Scientist: How does a small helical binder cover exposed methionines, leucines and isoleucines while also accommodating the charged side chains around them? That is the problem posed by this site on a SnoaL-like domain-containing protein from Pseudomonadota.

The target sequence is: MFRDRALESPMSNPAIAIPNLLYRYAQHIDAGEFTEAATLFQFGHIRLGPNQILTEPKDIEAMWRSMVRTYSDGTCRTRHLITNPIIELSEDESEASVSSSWTVIQQTESFPLAVVASGRYQDTVFLHQQRWWFREKAYLGIDLIGDMSADLVSRGAG

The starting 78-residue minibinder is: MRLRRRKLSPEEKERELERFKEFMKNNLDRPEEYYEKVINSEDSSEEDIKAAKRIREVFLGFFENQYEEFKKRLDEQQ

Predicted starting complex, target first:
């Protein structure tokens, strides 16, 4: 069911609807809601590299479930910060390209709040049935990594 | 002040590459953990198991690509 009143502005203003799509993605991942996150891609795909594209919702969901640890409260204990979106609409406003930065911060019982990593997304989004959807989210790579050598950021302590 | 765009020494590049490899190693173990959880769960469907297997292999390729891209950026020095 995708009659989300927060995402379905009566005016369908792209300047609001497109950033909200990016933020909904981030909120779902942080909350461990991977099935919900995958539905944002039901008409598109995730690109991990030139020859690595995930199209099937089950594969996309499995990607997050295998990559992001879920803690006892059901969440990933992360905050995906999506910042600096630059949006370029097509002439008919039915598609857009969006470049943005991502930064993941995390706090667990074993370490204080820390920056895990940061990188960039290149997205293509499109309007379909009065809603915006991902056509492609390209993970452009991990540009910056946190200090993983100290006990402050122990990945093995799970 | 020419260190604002400074070229990394060979030793500095090696340290940064080792930091990146350790970061990736910590993340590569999760696809294996997830796969084991899926095959040991009574609730997993055959499709769930197949997806976990595919993703395990996809992540090997993804992290190899990320390492090469990171290395390339270090060599370009901005």
């Amino acid at each position: 069911m995708f009659r989300d009143r927060a995402l379905e502005s009566p005016m369908s203003n792209p300047a609001i609807a497109i950033p909200n799509l990016l933020y909904r993605y981030a909120q779902h991942i942080d909350a461990g809601e991977f099935t919900e996150a995958a539905t944002l891609f039901q008409f598109g795909h995730i690109r991990l590299g030139p020859n690595q594209i995930l199209t099937e919702p089950k594969d996309i969901e499995a990607m997050w479930r295998s990559m992001v640890r879920t803690y006892s409260d059901g969440t990933c204990r992360t905050r995906h910060l999506i910042t600096n979106p630059i949006i370029e609409l097509s002439e008919d406003e039915s598609e857009a390209s969006v470049s943005s930065s991502w930064t993941v911060i995390q706090q667990t019982e074993s370490f204080p709040l820390a920056v895990v990593a940061s990188g960039r997304y290149q997205d293509t989004v499109f309007l379909h049935q009065q809603r915006w959807w991902f056509r492609e989210k390209a993970y452009l790579g991990i540009d910056l990594i946190g200090d993983m050598s100290a006990d402050l950021v122990s990945r093995g302590a799970g | 002040m020419r260190l604002r765009r400074r070229k990394l020494s060979p030793e500095e590049k090696e340290r940064e590459l080792e930091r990146f490899k350790e970061f990736m190693k910590n993340n590569l173990d999760r696809p294996e953990e997830y796969y084991e959880k899926v095959i040991n769960s009574e609730d997993s469907s055959e499709e769930d198991i197949k997806a976990a297997k595919r993703i395990r292999e996809v992540f090997l390729g993804f992290f190899e690509n990320q390492y090469e891209e990171f290395k390339k950026r270090l060599d370009e020095q901005q």

Colleague: Every structure and effect on binding here is a computed prediction, with nothing measured. Two binder helices form the interface, and the starting design is the current lead until something improves on it.

Scientist: What comes of the first round, E33L in helix 1 with F62L in helix 2?

Colleague: The pair is predicted to weaken binding. Leucine cannot keep E33's salt bridge to target R69, although L62 still rests against target L48 as the phenylalanine does. The lost charge pair is a plausible cause, but it isn't isolated.

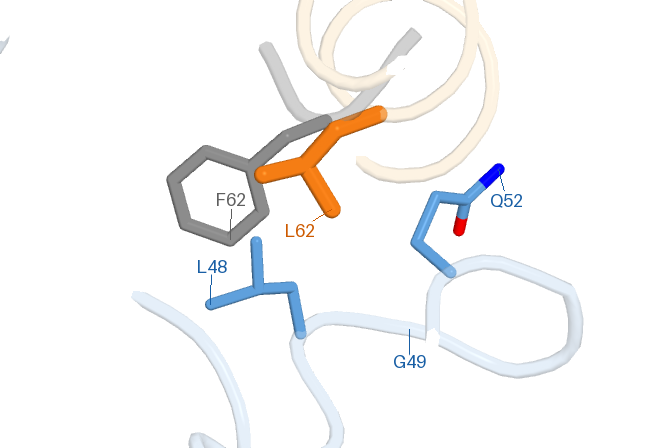
F62L near target L48, G49 and Q52, with the old side chain gray, the new one orange and target residues blue. The close-ups each come from a single predicted structure, whose polar contacts are dashed; the text counts only contacts that most of the models share.

Scientist: And E33Q with R73E, in helix 2?

Colleague: Predicted binding weakens again. The salt bridges to target R69 and D143 both disappear, and neither replacement finds a lasting partner. Glutamine lacks the charge that attracts arginine, while glutamate would tend to repel aspartate.

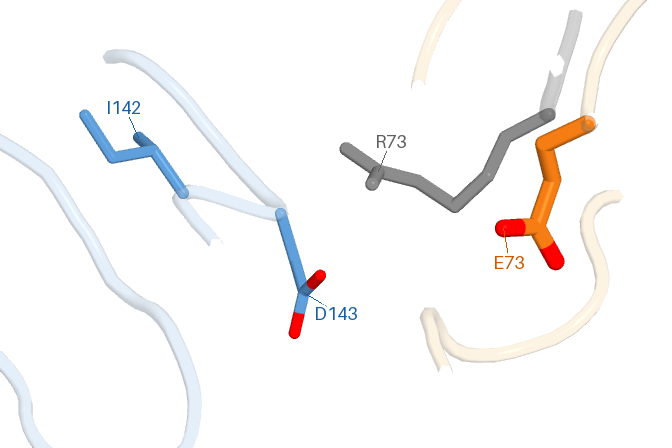
R73E beside target I142 and D143.

Scientist: What does F63H do in helix 2?

Colleague: It leaves predicted binding about the same, so the current lead stays. F63 lies against target M67, and the more polar histidine gives up that contact, apparently at little cost.

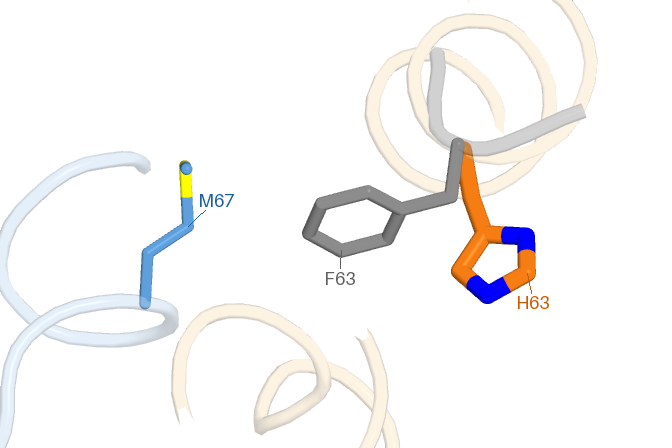
F63H with target M67.

Scientist: How about Y34W in helix 1, with F63N and F70W in helix 2?

Colleague: Together they are predicted to weaken binding, and the binder sits differently. Y34 covers target A62, R65 and S66, whereas W34 meets target M148 and L152. N63 trades target M67 for a hydrogen bond to the backbone of target I142, and position 70 loses its faint contacts. With the whole binder displaced, no single change can be blamed.

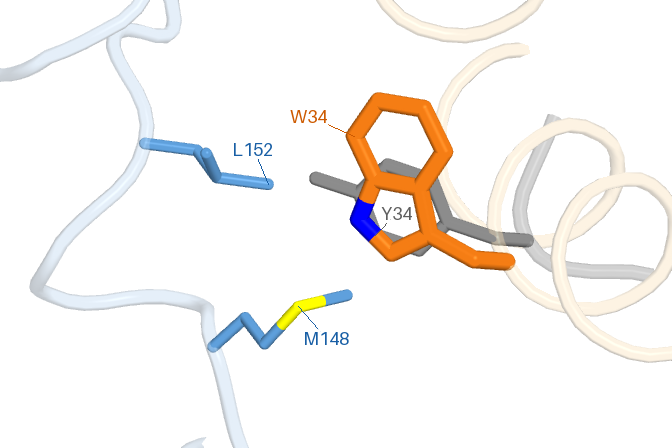
Y34W with target M148 and L152, the old binder overlaid on the new pose.

Scientist: What about A51E, in helix 2?

Colleague: That change is predicted to weaken binding. Alanine only grazes target K58, D59 and A62, and glutamate holds on to none of them. Binder I55 also loses target L54. Perhaps an acid is unwelcome so near target D59.

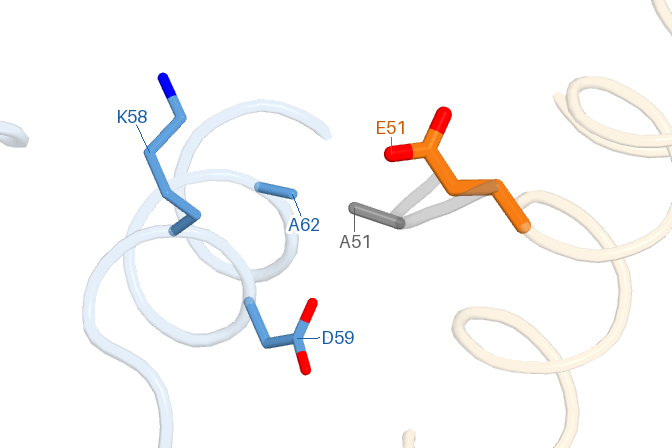
A51E near target K58, D59 and A62.

Scientist: Suppose A51Y comes with F23L and R30Y in helix 1?

Colleague: Binding is predicted to weaken greatly, with no reliable placement of the binder. In the current lead, F23 nestles among target A117, I142, I145 and M148. Shrinking it may outweigh any relief from removing R30's charge near target R69 and R155, though either tyrosine could also be responsible.

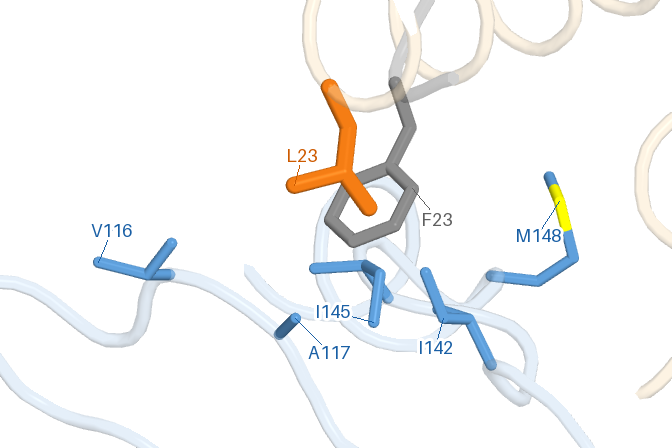
F23L among target V116, A117, I142, I145 and M148.

Scientist: How does F63L fare?

Colleague: Predicted binding is essentially unchanged. Like histidine, leucine drops the contact with target M67, and binder F59 also loses target M63. The phenyl ring at 63 seems dispensable.

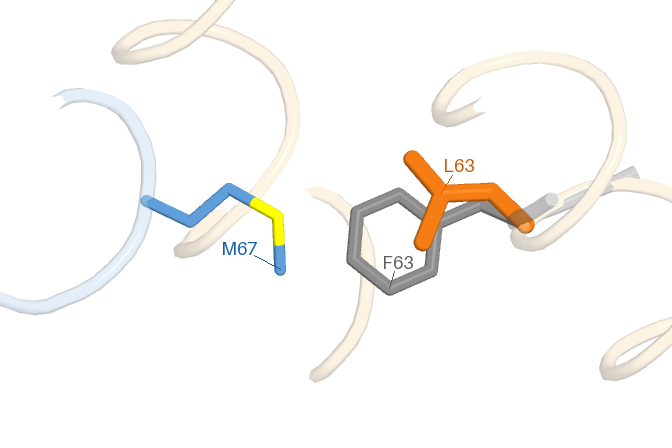
F63L beside target M67.

Scientist: And R19K, N26I and I39K, all in helix 1?

Colleague: They make no appreciable difference to predicted binding. K19 still touches target I145 but lacks arginine's hydrogen bonds to the backbone there and at G146. Position 26 moves from target R155 to the nonpolar M148 and L152, while binder position 39 remains unengaged. The gains and losses may cancel.

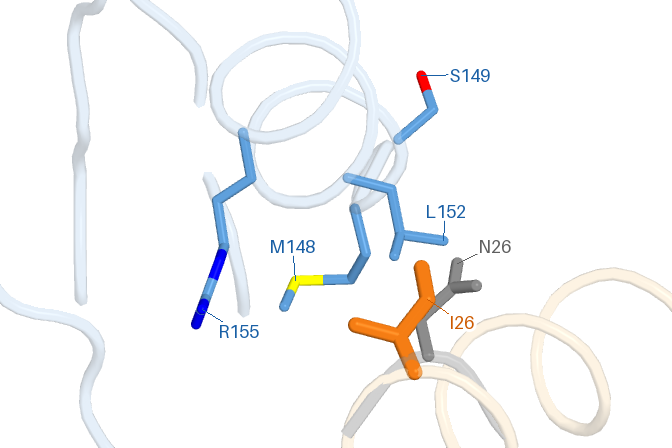
N26I with target M148, S149, L152 and R155.

Scientist: What happens with R54Y, in helix 2?

Colleague: Binding is predicted to hold level. The salt bridge to target D59 gives way to a hydrogen bond with the backbone of target I53 and packing against target L54, which binder I55 stops touching. It looks like an even trade, and R54 stays.

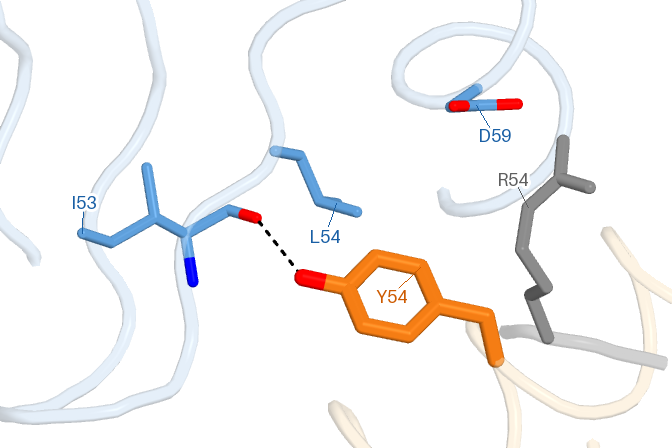
R54Y near target I53, L54 and D59.

Scientist: And E47R, earlier in that helix?

Colleague: Again predicted binding hardly moves. E47 leans on target K58, while arginine makes no lasting contact, as might be expected near another positive charge. That contact seems to contribute little.

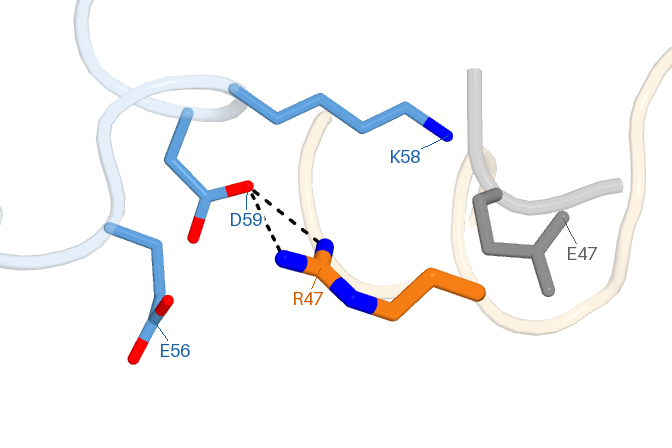
E47R with target E56, K58 and D59.

Scientist: What about A51I?

Colleague: It is predicted to strengthen binding, and this design becomes the current lead. Isoleucine packs against target K58 and D59, which alanine scarcely reaches. Charged residues have nonpolar carbons in their stems, so a branched hydrocarbon may fill this gap without glutamate's charge penalty. Elsewhere, binder E47 forms a salt bridge with target K58, and binder P31 and F62 reach target M67 and I142, respectively.

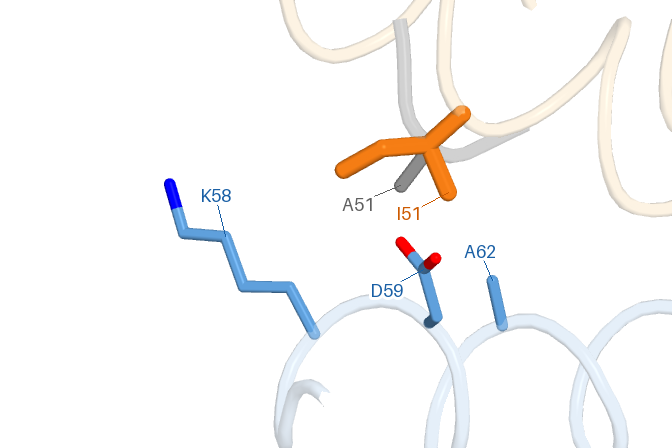
A51I near target K58, D59 and A62.

Scientist: With I51 carried forward, what does N26M do?

Colleague: Predicted binding stays much the same, so it isn't kept. Asparagine just brushes target M148, whereas methionine settles against both M148 and D151. Binder R73 also gains a hydrogen bond to the backbone of target I142. Added contacts don't always bring a benefit.

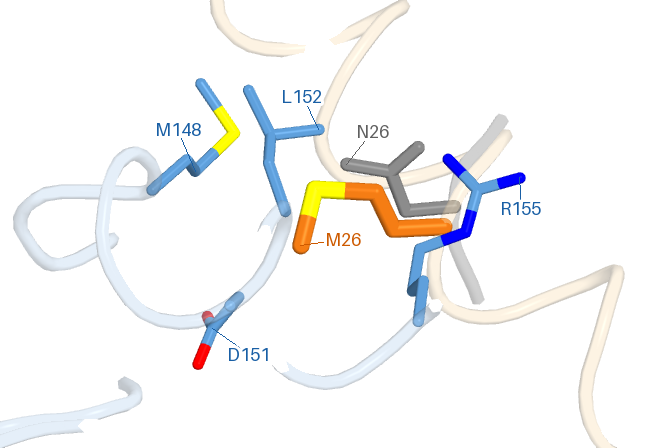
N26M with target M148, D151, L152 and R155.

Scientist: How about P31V in helix 1 with E76D in helix 2?

Colleague: This pair is predicted to strengthen binding, and both join the current lead. The contacts don't explain it. Proline rests on target M67, valine only skims target S66 and M67, and neither acid at 76 engages the target. Binder R73 gains the same hydrogen bond as in the previous, neutral round. Replacing proline might ease the helix, but that is conjecture.

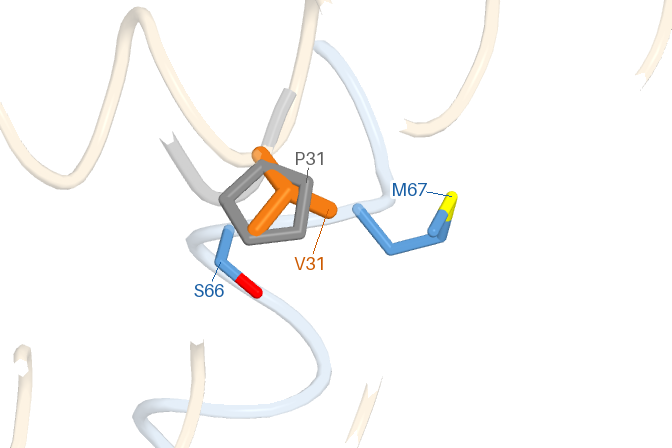
P31V beside target S66 and M67.

Scientist: What follows from Y34W with Q66R, in helix 2?

Colleague: They are predicted to weaken binding sharply, leaving no trustworthy bound arrangement. In the current lead, Y34 lies on target R65 and S66, while Q66 fits against target G141 and I142 and hydrogen-bonds to the latter's backbone. Larger side chains may not fit. Both rounds containing Y34W lose ground, but neither tests it alone.

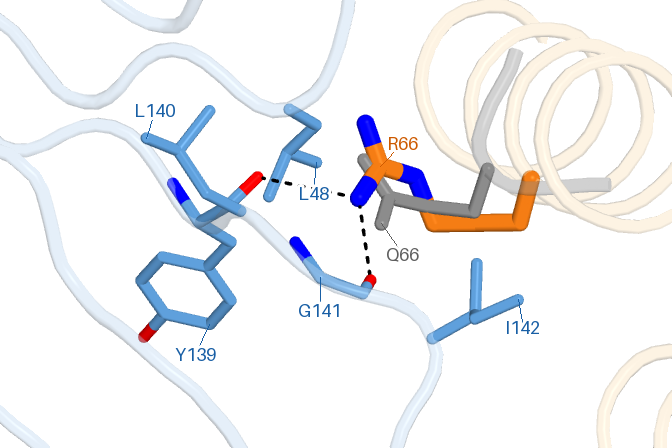
Q66R with target L48, Y139, L140, G141 and I142.

Scientist: And N27K in helix 1, with F59L and F63Y in helix 2?

Colleague: Predicted binding strengthens, and all three enter the current lead. Where N27 simply touches target M67, K27 hydrogen-bonds to its backbone. L59 keeps phenylalanine's contacts with target M63 and M67 and adds S66, while Y63 eases away from target M67. Binder R30 gains hydrogen bonds to the backbone of target R65 and V68, despite nearing the positive R69. These bonds may outweigh the contacts lost with target Q52, D59 and I142, but no one change can take the credit.

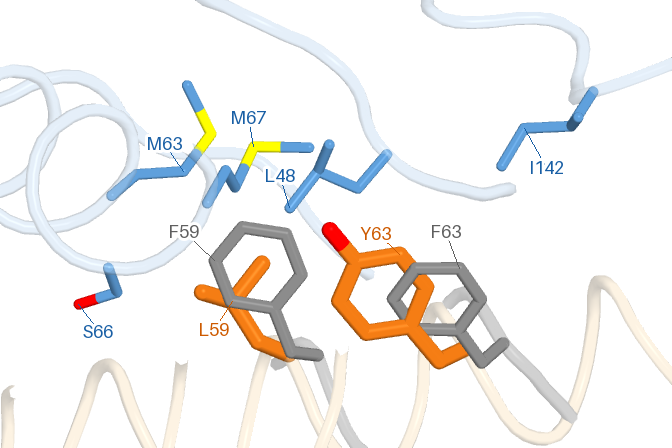
F59L and F63Y with target L48, M63, S66, M67 and I142.

Scientist: What about M24P in helix 1, with R54F and L59E?

Colleague: That combination is predicted to weaken binding severely, and no dependable complex emerges. M24 hardly reaches target I142, but proline could disrupt its helix. Phenylalanine cannot keep R54's salt bridge to target D59, and L59E would put a charge against target M63 and M67. Any of these could contribute.

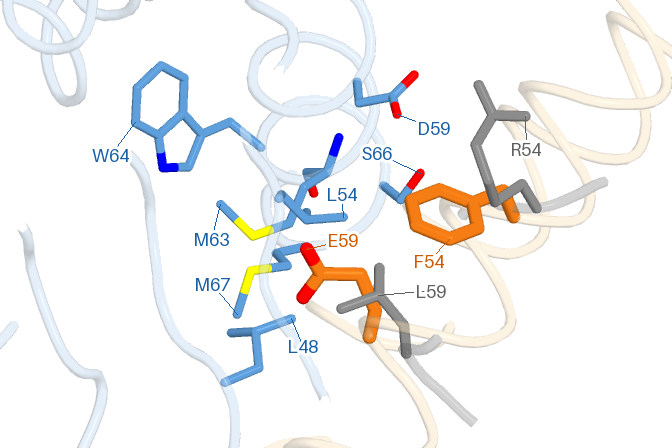
L59E and R54F overlaid on the earlier design's pose, with target L48, L54, D59, M63, W64, S66 and M67.

Scientist: Which design comes out best overall?

Colleague: The one carrying N27K, P31V, A51I, F59L, F63Y and E76D, which is predicted to bind far more strongly than the start.

Its sequence is: MRLRRRKLSPEEKERELERFKEFMKNKLDRVEEYYEKVINSEDSSEEDIKIAKRIREVLLGFYENQYEEFKKRLDDQQ

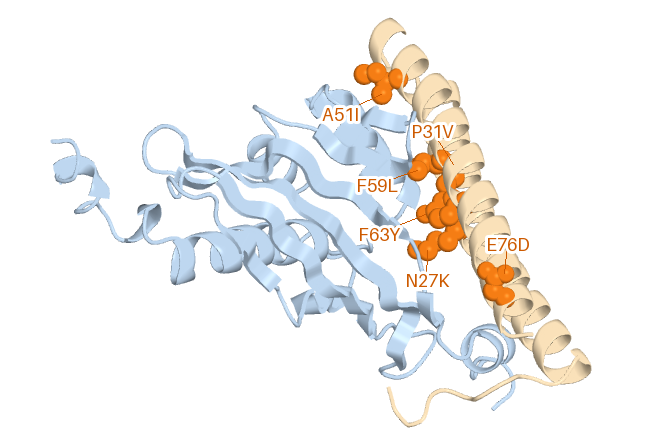
The whole final complex, with the target pale blue, the binder pale orange and side chains that differ from the start as orange spheres.

Scientist: So what does this target want from a binder?

Colleague: The predictions favor nonpolar cover for two patches. Binder F20 and F23 lie over target I142 and I145, with F23 extending to target V116, A117 and M148. Binder I55, L59 and F62 cover the region around target L48, L54, M63 and M67. At the edge, isoleucine suits binder position 51, against target K58, and is the only gain traced to a single change.

The favored design surrounds these with salt bridges from binder E33, R54 and R73 to target R69, D59 and D143, respectively, although tyrosine serves about as well at 54. Its long polar side chains K27, R30, Q66 and R73 hydrogen-bond to the target's backbone, and its Y34 rests on target R65 and S66. Binder positions 26, 47 and 63 appear tolerant.

The predictions argue against glutamate at binder position 51. Less certainly, since these changes come in groups, they discourage removing E33's charge, reversing R73's, shrinking F23, enlarging Y34 or Q66, and placing proline at 24 or an acid at 59.